Designing a Minibinder against a WbqC-like Protein Family Protein

The target is a WbqC-like protein family protein, and the sequence used may be one domain of it.

Target sequence: MRGTILQPTYLPWIGYFEMINSSDVFIVFDHVQFERKSWQQRNKIKTANGIAYLTVPVQKAHRETKISEIKISYEGYNPFEKHWKTIELSYKKAPYFEKYKPYFEKIYSKKYVLLRDLNVDIIKLISDILGVKKKIIFSSEFNLKDGGMGKSEKVINLCKKAGIDHLYDAKGAEDFLDRALFQKEGIPIDFQEFLHPEYPQLWGKFAPYLSVIDLIFNRGDKSLDIIKSGIKNNK

Starting binder sequence: MREKAERLLELLDEMEKSDDPEDFFNRNKGELEELVSAMKDYIVSRGEPALAFAFLYQLSGHHAEGARIAKHVVERQLR

In silico complex, binder last:
């Protein structure tokens, strides 16, 4: 069973969904430390005025607080009203915006307590839109006591607990994980070889590394094929 | 390319350690964009375009974890 282990991020980029598509199971890596102003709480969209960040405000927390424990802040304003207005203004002229609008409006009308729950609901919606629905497991639900382990050992332990015998991981992890150790433990690891595809966008010159909503609002049912075209070693 | 890589490592280290990595990036935008572009082209020239895209992706978030990962990619090029 091939698995991918990904942190729950806000409105993830297109490569995130390539990894889910190429795996049998998706593990939400939510028992690790939260990092402020990372992809965990924000992402980018394209607007008439350039690239804009949408940042989900979070309540003050201890530095070592886990992703699964982070609470959304509603102090001073409703962030989802603001985010949705920005998304709507930016994408209302995109060919498929009206098709997907009701589903996103439903999410942005909720009052989430936990950041993870918002992120996972969005990831599930987008996965459904793309046709890449996979079994989802939360790493926090294993109650792992892995604080004394090295990074590779923590990931291997999680794979064993989840029944994964082949790991597919982000390219950014390649310098931090011991491929030989994974092989020795009977869990071969591959790293994503993604070449960001271009596709028609609003607002002028192509901008990569945006939220996947840029792709799905512009390309609709072609979106998964475009994501898959980013894989270096297609058969 | 070594001199540019070493300067880029210095900036990425400061960015990772910054209280506000996005502000650090913006204050150094001209120099960072030039060095990042040169490093990307170098990685591509060595036959690793997927690594170059991952490098750019990690830096596009303007946050400490992205800077840390990018540092390891740059260090890999100096070996």
């Amino acid at each position: 069973m091939r698995g991918t282990i990904l942190q729950p991020t806000y409105l993830p980029w297109i490569g995130y969904f390539e990894m889910i598509n190429s795996s049998d199971v998706f593990i939400v890596f939510d028992h690790v430390q939260f990092e402020r102003k990372s992809w965990q709480q924000r992402n980018k969209i394209k607007t008439a005025n350039g690239i804009a960040y949408l940042t989900v405000p979070v309540q003050k927390a201890h530095r070592e607080t886990k992703i699964s424990e982070i609470k959304i802040s509603y102090e001073g304003y409703n962030p989802f009203e603001k985010h949705w207005k920005t998304i709507e203004l930016s994408y209302k002229k995109a060919p498929y915006f009206e098709k997907y609008k009701p589903y996103f409006e439903k999410i942005y009308s909720k009052k989430y307590v936990l950041l993870r729950d918002l992120n996972v609901d969005i990831i599930k919606l987008i996965s459904d839109i793309l046709g890449v629905k996979k079994k989802i497991i939360f790493s926090s639900e294993f109650n792992l006591k892995d604080g004394g382990m090295g990074k590779s050992e923590k990931v291997i332990n999680l794979c064993k607990k989840a029944g994964i015998d082949h790991l597919y991981d982000a390219k950014g992890a390649e310098d931090f994980l011991d491929r030989a150790l994974f092989q020795k433990e009977g869990i071969p690891i591959d790293f994503q070889e993604f070449l960001h595809p271009e596709y028609p966008q609003l607002w002028g010159k192509f901008a990569p590394y945006l939220s996947v909503i840029d792709l799905i609002f512009n390309r609709g049912d072609k979106s998964l094929d475009i994501i898959k075209s980013g894989i270096k070693n297609n058969k | 390319m070594r001199e540019k890589a070493e300067r880029l490592l210095e900036l990425l280290d400061e960015m990772e350690k910054s209280d506000d990595p996005e502000d650090f990036f913006n204050r150094n935008k001209g120099e960072l964009e030039e060095l990042v572009s040169a490093m990307k082209d170098y990685i591509v020239s060595r036959g690793e375009p997927a690594l170059a895209f991952a490098f750019l992706y990690q830096l596009s978030g303007h946050h400490a974890e992205g800077a840390r990962i990018a540092k390891h990619v740059v260090e890999r090029q100096l070996r």

The structures here are computed, and each outcome is a predicted change in binding, not one measured in the laboratory.

1. The first design has two mutations in helix 3 of the binder: glutamine in place of Tyr57 and isoleucine in place of Ser60. In the starting design, the incumbent for now, Tyr57 hydrogen-bonds to the target's Trp13 and Trp39 and rests against both, as well as against Tyr209. Ser60 hydrogen-bonds to Lys44 through both backbone and side chain, reaches the target's Tyr53 through its backbone, and touches Tyr209. The pair is expected to reduce affinity greatly, so the incumbent stands. The model finds no reliable placement for the new side chains. Glutamine has no aromatic ring to offer two tryptophans, which may contribute, but the two mutations cannot be separated.

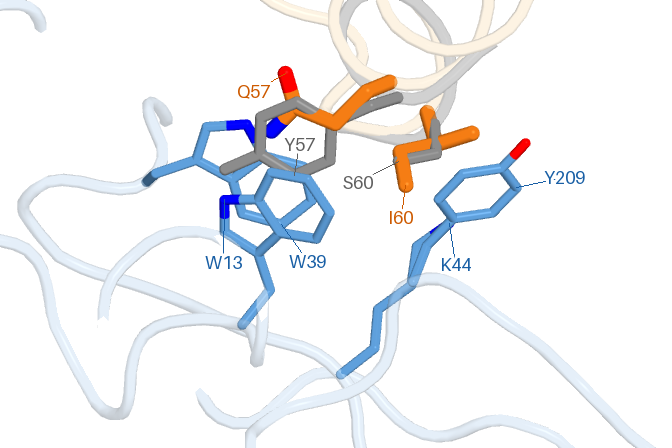
Close-up of glutamine in place of Tyr57 and isoleucine in place of Ser60, with the old side chains gray, the new ones orange and the target's Trp13, Trp39, Lys44 and Tyr209 blue. Throughout, dashed lines are the polar contacts of just the one model drawn; only those that persist from model to model count as bonds in the text.

2. This design puts tryptophan in place of Glu22, in helix 2, and methionine in place of His72, in helix 4. Glu22 forms a salt bridge with the target's Arg42, while His72 lies against Phe176. Together the mutations are expected to cause a large loss of affinity, and the incumbent is kept. Again no dependable pose emerges, so there are no new contacts to read. Tryptophan carries no charge to pair with Arg42, a plausible part of the loss, though the change at position 72 may also matter.

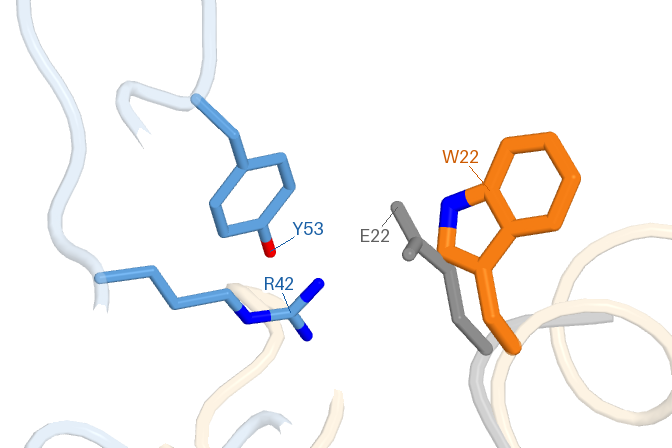
Close-up of tryptophan in place of Glu22, laid onto the earlier design's pose, with the target's Arg42 and Tyr53.

3. Here there is a single mutation, arginine in place of Glu22, at the same helix 2 position and with the same salt bridge to the target's Arg42 at stake. Affinity is expected to fall sharply, and the incumbent does not change. The model cannot place this variant with confidence either. The likely reason is charge: an acidic partner for Arg42 has been exchanged for a basic one, which should repel it.

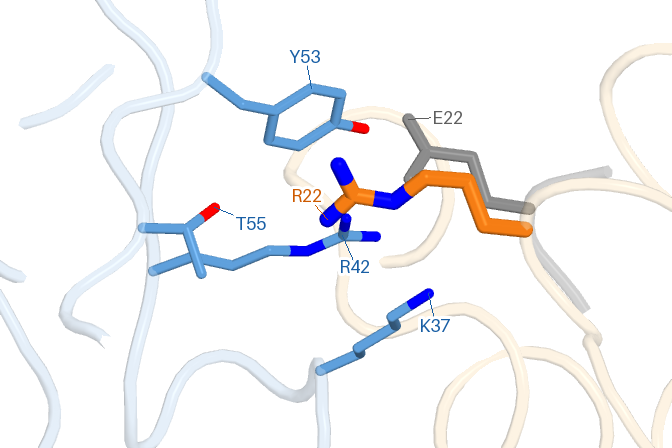
Close-up of arginine in place of Glu22, laid onto the earlier design's pose, with the target's Lys37, Arg42, Tyr53 and Thr55.

4. The mutation is leucine in place of Glu65, in helix 4. Glu65 makes a backbone hydrogen bond to the target's Glu35, even though its own side chain carries the same negative charge as that neighbor. The design is expected to reduce affinity, and the incumbent remains. Leu65 rests against Glu35 but no longer makes the backbone hydrogen bond. Elsewhere, Tyr57 loses its hydrogen bond to Trp13, and Ser60 its backbone one to Lys44. Removing the like charge might have helped, but the lost hydrogen bonds probably outweigh it.

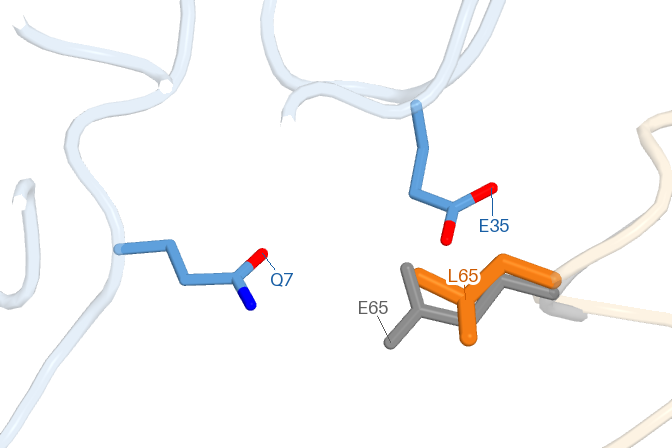
Close-up of leucine in place of Glu65, with the target's Gln7 and Glu35.

5. Two mutations come together: asparagine in place of Tyr57, in helix 3, and tyrosine in place of Ile69, in helix 4. Tyr57 holds the target's Trp13 and Trp39 by hydrogen bonds and contact and also meets Tyr209; Ile69 nestles against Gly172 and Phe176. The pair is expected to reduce affinity by a wide margin, leaving the incumbent in place. Asn57 keeps only the contact with Tyr209, Tyr69 only that with Gly172, and Ser60 loses its backbone hydrogen bond to Lys44. Asparagine is probably too small to replace tyrosine's contacts with the tryptophans, but the share due to position 69 is unknown.

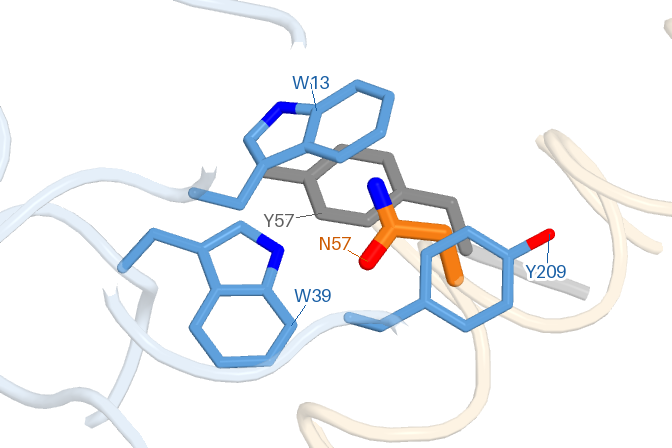
Close-up of asparagine in place of Tyr57, with the target's Trp13, Trp39 and Tyr209.

6. Leucine in place of His62 is the only mutation, in the loop between helices 3 and 4. His62 hydrogen-bonds to the target's Tyr53. Affinity is expected to stay about the same, and the incumbent is retained. Leu62 gives up the hydrogen bond but lies against the same tyrosine. Nonpolar contact with the ring may make up for the lost polar one.

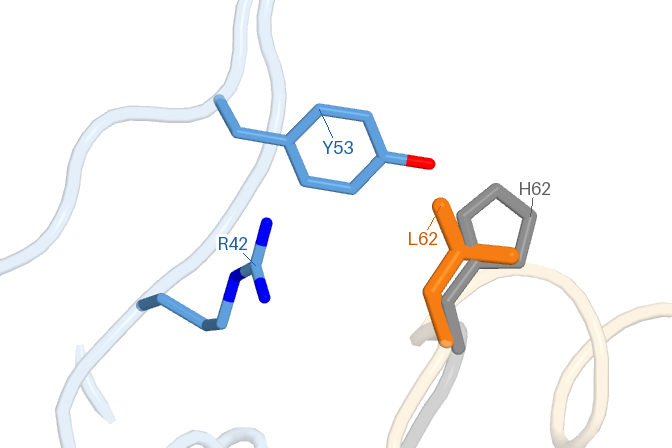
Close-up of leucine in place of His62, with the target's Arg42 and Tyr53.

7. This design carries isoleucine in place of Glu65 and serine in place of Arg76, both in helix 4. Glu65 supplies the backbone hydrogen bond to the target's Glu35, close to a like charge. Arg76 forms salt bridges with Glu174 and Asp175, with the like-charged Lys171 nearby. The combination is expected to reduce affinity, so the incumbent holds. Ile65 touches Glu35 without the backbone hydrogen bond, and Ser76 only grazes Asp175, although His72 and Arg79 pick up a hydrogen bond and a salt bridge to that aspartate. The missing backbone hydrogen bond, also absent with leucine, may be part of the cause, but this pair does not isolate it.

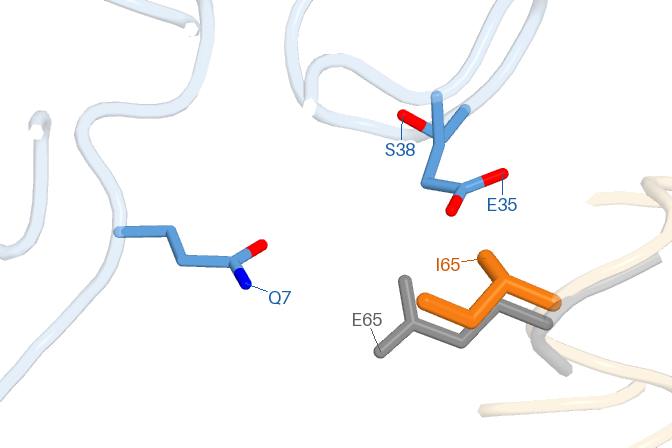
Close-up of isoleucine in place of Glu65, with the target's Gln7, Glu35 and Ser38.

8. The one mutation is tyrosine in place of Phe53, in helix 3. Phe53 lies against the target's Leu195, His196 and Tyr209 and makes a backbone hydrogen bond to Tyr209. This change is expected to enhance affinity, and the design becomes the new incumbent. The binder's Tyr53 keeps all those contacts. Nearby, Gly61 gains a backbone hydrogen bond to the target's own Tyr53, while Ser60 loses its side-chain hydrogen bond to Lys44. The contacts do not fully explain the gain; tyrosine's polar hydroxyl may simply suit a surface that includes His196 and Tyr209.

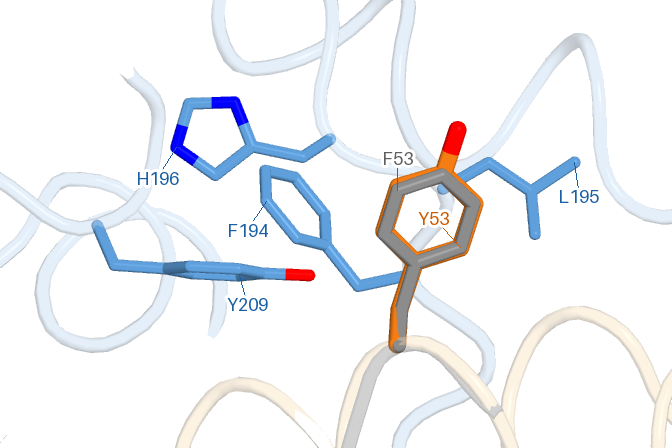
Close-up of tyrosine in place of Phe53, with the target's Phe194, Leu195, His196 and Tyr209.

9. Two helix 3 mutations are made on the new incumbent: phenylalanine in place of Tyr57 and glutamine in place of Ser60. Tyr57 still hydrogen-bonds to the target's Trp13 and Trp39 and lies against them and Tyr209. Ser60 makes backbone hydrogen bonds to Lys44 and the target's Tyr53 and touches Tyr209. The pair is expected to reduce affinity greatly, and the incumbent is unchanged. Phe57 keeps the ring contacts but not the hydrogen bonds. Gln60 reaches Lys44 with its side chain and also meets Trp39, yet Gly61 and His62 lose their backbone hydrogen bonds to the target. Losing the tyrosine hydroxyl probably hurts, though the bulkier residue at position 60 could share the blame.

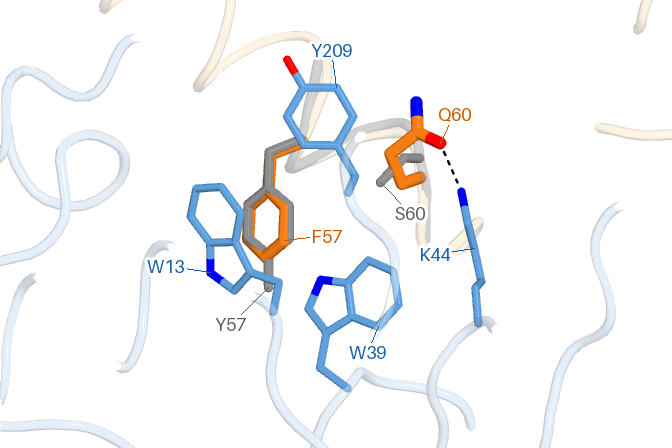
Close-up of phenylalanine in place of Tyr57 and glutamine in place of Ser60, with the target's Trp13, Trp39, Lys44 and Tyr209.

10. The mutations are histidine in place of Tyr53, in helix 3, and arginine in place of His72, in helix 4. Tyr53 of the binder touches the target's Leu195, His196 and Tyr209 and makes a backbone hydrogen bond to Tyr209; His72 rests against Asp175 and Phe176. Together they are expected to enhance affinity, and this design takes over as the incumbent. The side chain of His53 hydrogen-bonds to Tyr209 and to the backbone of His196, while still lying against Leu195 and His196. Arg72 hydrogen-bonds to the backbone of Asp175 and keeps its contact with Phe176. These new polar contacts plausibly help, but neither mutation can claim the gain alone.

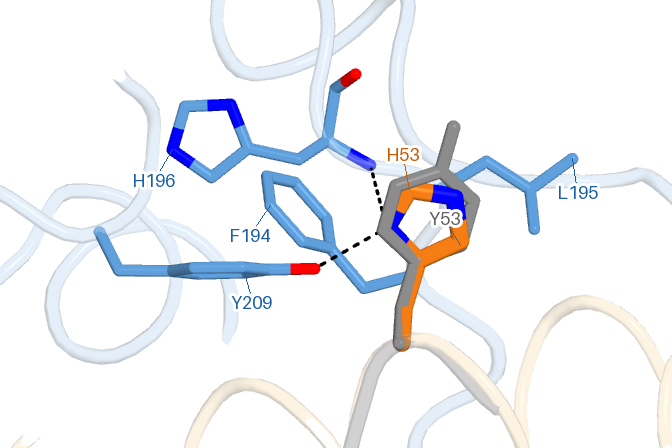
Close-up of histidine in place of Tyr53, with the target's Phe194, Leu195, His196 and Tyr209.

11. This design combines arginine in place of Glu22, in helix 2, with tyrosine in place of Ala50, in helix 3. Glu22 has its salt bridge with the target's Arg42 and also touches the target's Tyr53; Ala50 sits against Glu193. A large drop in affinity is expected, and the incumbent stays. Arg22 now faces the like-charged Arg42. Tyr50 spreads over Glu193, Phe194, Leu195 and Lys232, but Pro49 loses Leu195, His53 its hydrogen bond to His196, and Arg76 its salt bridge with Glu174. Charge repulsion at Arg42 is a likely contributor; whether Tyr50 helps or harms cannot be told.

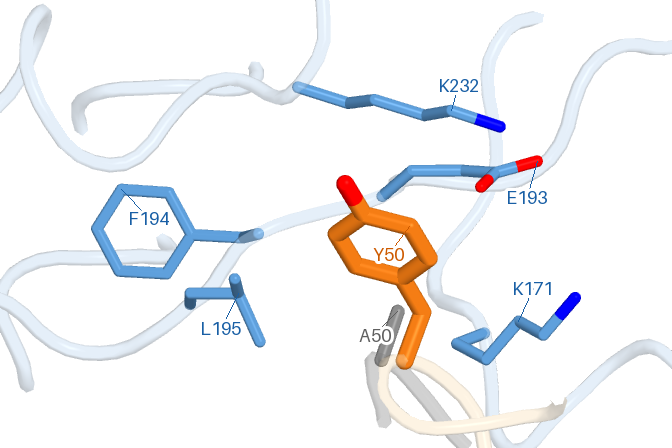
Close-up of tyrosine in place of Ala50, with the target's Lys171, Glu193, Phe194, Leu195 and Lys232.

12. A single mutation places tyrosine where Arg68 was, in helix 4. Arg68 lies against the target's Phe176. Affinity is expected to be essentially unaltered, so the incumbent carries on. Tyr68 makes only glancing contact with Lys151 and Phe176, and Arg72 loses its own contact with Phe176, but His63 gains a hydrogen bond to Glu35. That gain may offset the weaker contact around Phe176.

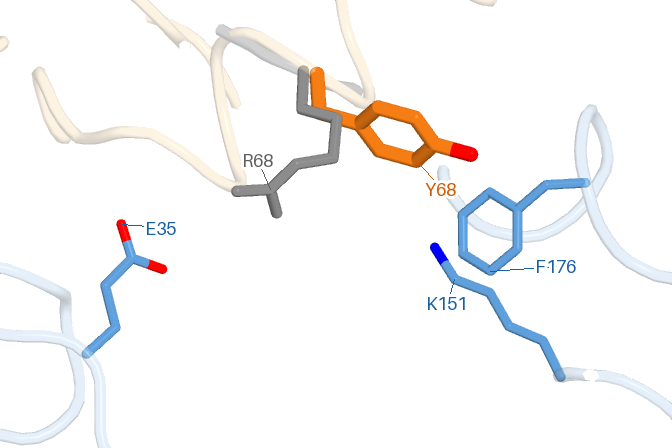
Close-up of tyrosine in place of Arg68, with the target's Glu35, Lys151 and Phe176.

13. Tyrosine replaces both Asp20, in a loop, and Pro49, in helix 3. Asp20 forms a salt bridge with the target's Lys37, and Pro49 rests against Leu195. The pair is expected to make little difference to affinity, and the incumbent is not replaced. Tyr20 finds no lasting partner on the target, while Tyr49 still covers Leu195. His53 regains contact with Tyr209, and Ser60 trades its backbone hydrogen bond to Lys44 for a side-chain one and loses touch with Tyr209. The salt bridge at the edge may be worth little, or its loss may be hidden by the other changes.

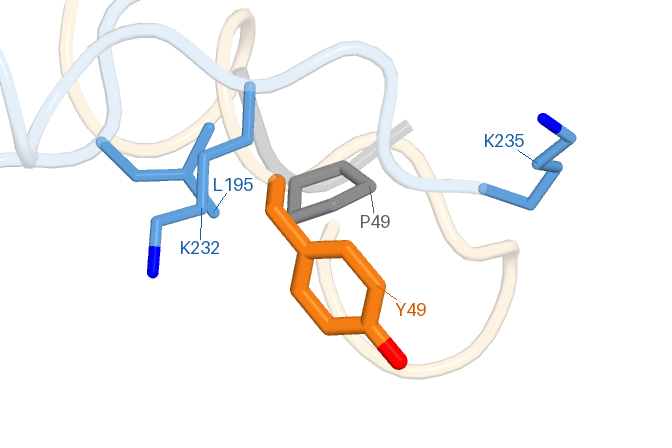
Close-up of tyrosine in place of Pro49, with the target's Leu195, Lys232 and Lys235.

14. Two helix 4 mutations appear here, alanine in place of Glu65 and glutamate in place of Arg68. Glu65 makes its backbone hydrogen bond to the target's Glu35 beside a like charge, and Arg68 lies against Phe176. Affinity is expected to come out nearly level, and the incumbent continues. Ala65 keeps the backbone hydrogen bond. Glu68 forms a salt bridge with Lys151 and still touches Phe176, though Arg72 now sits near that lysine's like charge. Keeping the backbone hydrogen bond may be why the loss of Glu65 is tolerated, but a benefit from Glu68 could also be masking a cost.

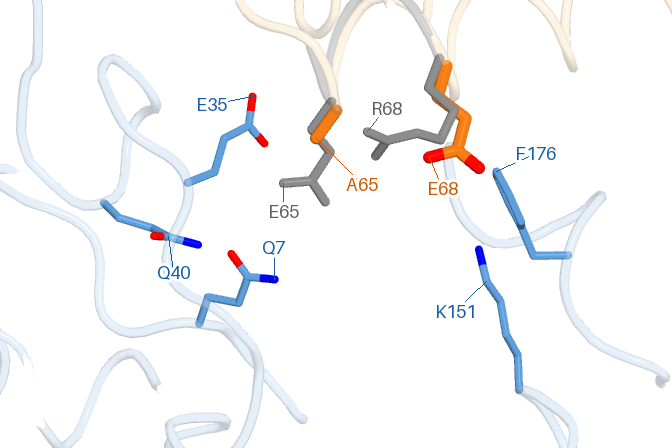
Close-up of alanine in place of Glu65 and glutamate in place of Arg68, with the target's Gln7, Glu35, Gln40, Lys151 and Phe176.

15. In helix 3, glutamate takes the place of Leu51 and valine the place of Tyr57. Leu51 rests against the target's Lys171; Tyr57 has its hydrogen bonds and ring contacts with Trp13 and Trp39, and touches Tyr209. The pair is expected to reduce affinity drastically, and the incumbent survives. No trustworthy pose is found. Valine offers neither an aromatic ring nor a hydrogen-bonding group, a probable factor, while the effect of Glu51 beside a lysine remains unknown.

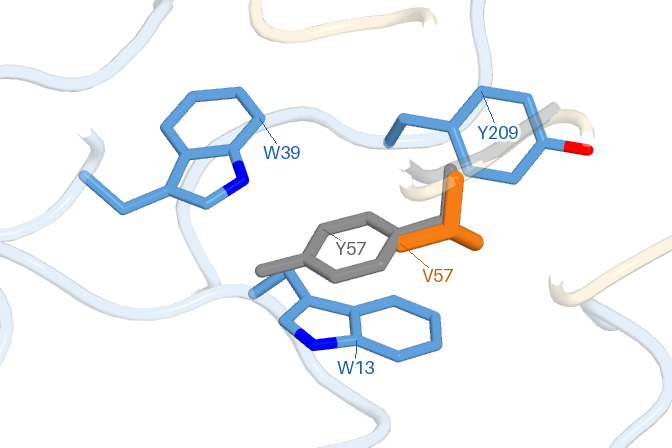
Close-up of valine in place of Tyr57, with the target's Trp13, Trp39 and Tyr209.

16. Valine in place of Arg76, near the end of helix 4, is the sole mutation. Arg76 forms salt bridges with the target's Glu174 and Asp175 but lies close to the like-charged Lys171. The expected affinity is much the same, and the incumbent is kept. Val76 simply touches Asp175. Relief from the repulsion by Lys171 may roughly balance the lost salt bridges.

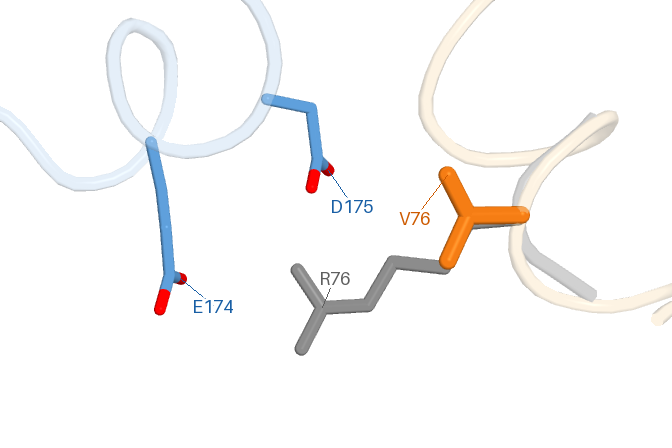
Close-up of valine in place of Arg76, with the target's Glu174 and Asp175.

17. This design has methionine in place of Leu56, in helix 3, and threonine in place of Arg76, in helix 4. Leu56 rests against the target's Tyr209, and Arg76 has the same salt bridges to Glu174 and Asp175, near Lys171. No real shift in affinity is expected, and the incumbent persists. Met56 still covers Tyr209, as one flexible nonpolar side chain can for another, and Thr76 touches Asp175.

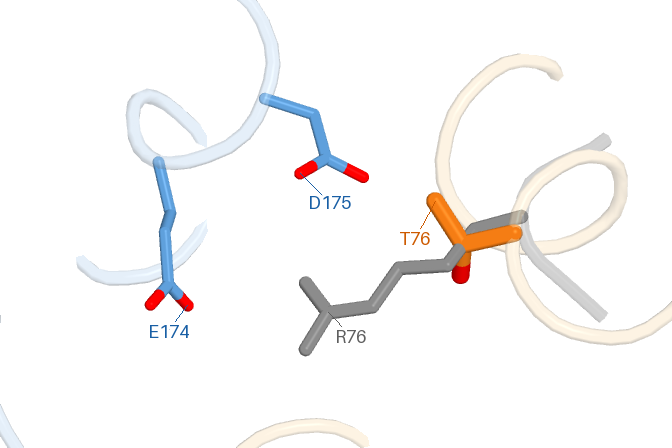
Close-up of threonine in place of Arg76, with the target's Glu174 and Asp175.

18. The mutations are methionine in place of Arg68 and isoleucine in place of Val73, both in helix 4. Arg68 lies against the target's Phe176, while Val73 only brushes Asp175. The pair is expected to enhance affinity, and the design becomes the incumbent. Met68 keeps the contact with Phe176, Ile73 still only brushes Asp175, and His63 gains both a hydrogen bond to Glu35 and contact with it. A nonpolar side chain may suit Phe176 better than a charged one, but the pair leaves the credit shared.

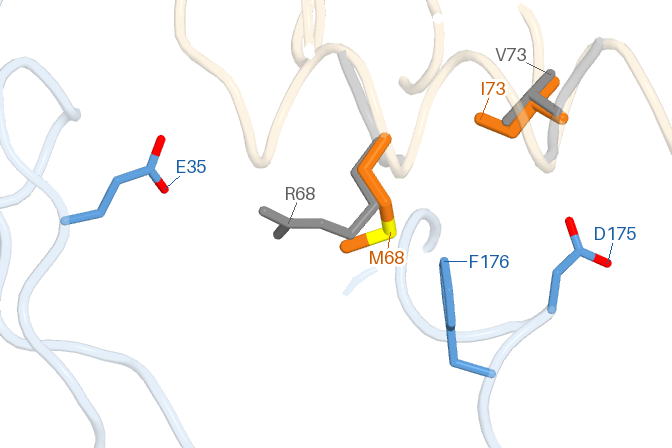
Close-up of methionine in place of Arg68 and isoleucine in place of Val73, with the target's Glu35, Asp175 and Phe176.

The best design overall is this last incumbent. It differs from the start by histidine at position 53, methionine at 68, arginine at 72 and isoleucine at 73, and is expected to bind with far higher affinity than the starting design.

Final binder sequence: MREKAERLLELLDEMEKSDDPEDFFNRNKGELEELVSAMKDYIVSRGEPALAHAFLYQLSGHHAEGAMIAKRIVERQLR

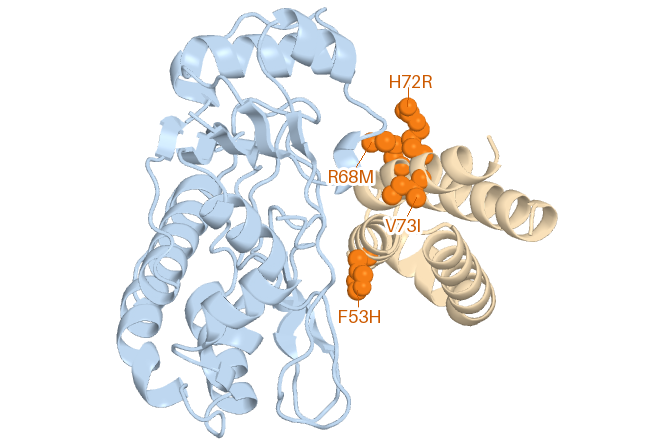
The whole final complex, with the target pale blue, the binder pale orange and the side chains that differ from the start shown as orange spheres.

What this target wants from a binder

The predictions favor a tyrosine at position 57, where a ring and a hydrogen-bonding group together meet the target's Trp13 and Trp39. Glutamine, asparagine, phenylalanine and valine all come with large expected losses, though always beside a second mutation. Position 22 calls for an acidic side chain opposite Arg42. Arginine there is expected to be costly even on its own, so positive charge is best avoided at that spot.

Position 53 favors an aromatic side chain with polar character, facing Leu195, His196 and Tyr209. Tyrosine improves on phenylalanine by itself; histidine looks better still, but only alongside arginine at position 72, which reaches the backbone of Asp175. At position 65, the backbone hydrogen bond to Glu35 seems to matter more than the side chain: alanine keeps it and is tolerated in its pair, whereas leucine and isoleucine lose it and accompany expected losses. Position 68 accepts several side chains near Phe176, with methionine the most promising, although isoleucine at position 73 arrives with it.

Other places look forgiving. Leucine serves about as well as histidine at position 62, and valine about as well as arginine at position 76, so the salt bridges there appear dispensable. The changes tried at positions 20, 49 and 56 also cost little, but only in pairs. Positions 50, 51, 60 and 69 remain open questions, since each was changed only beside a mutation at position 22 or 57. The safest course the predictions support is to hold Tyr57 and Glu22 fixed, keep the backbone hydrogen bond at position 65, and explore the surfaces around Tyr209 and Phe176.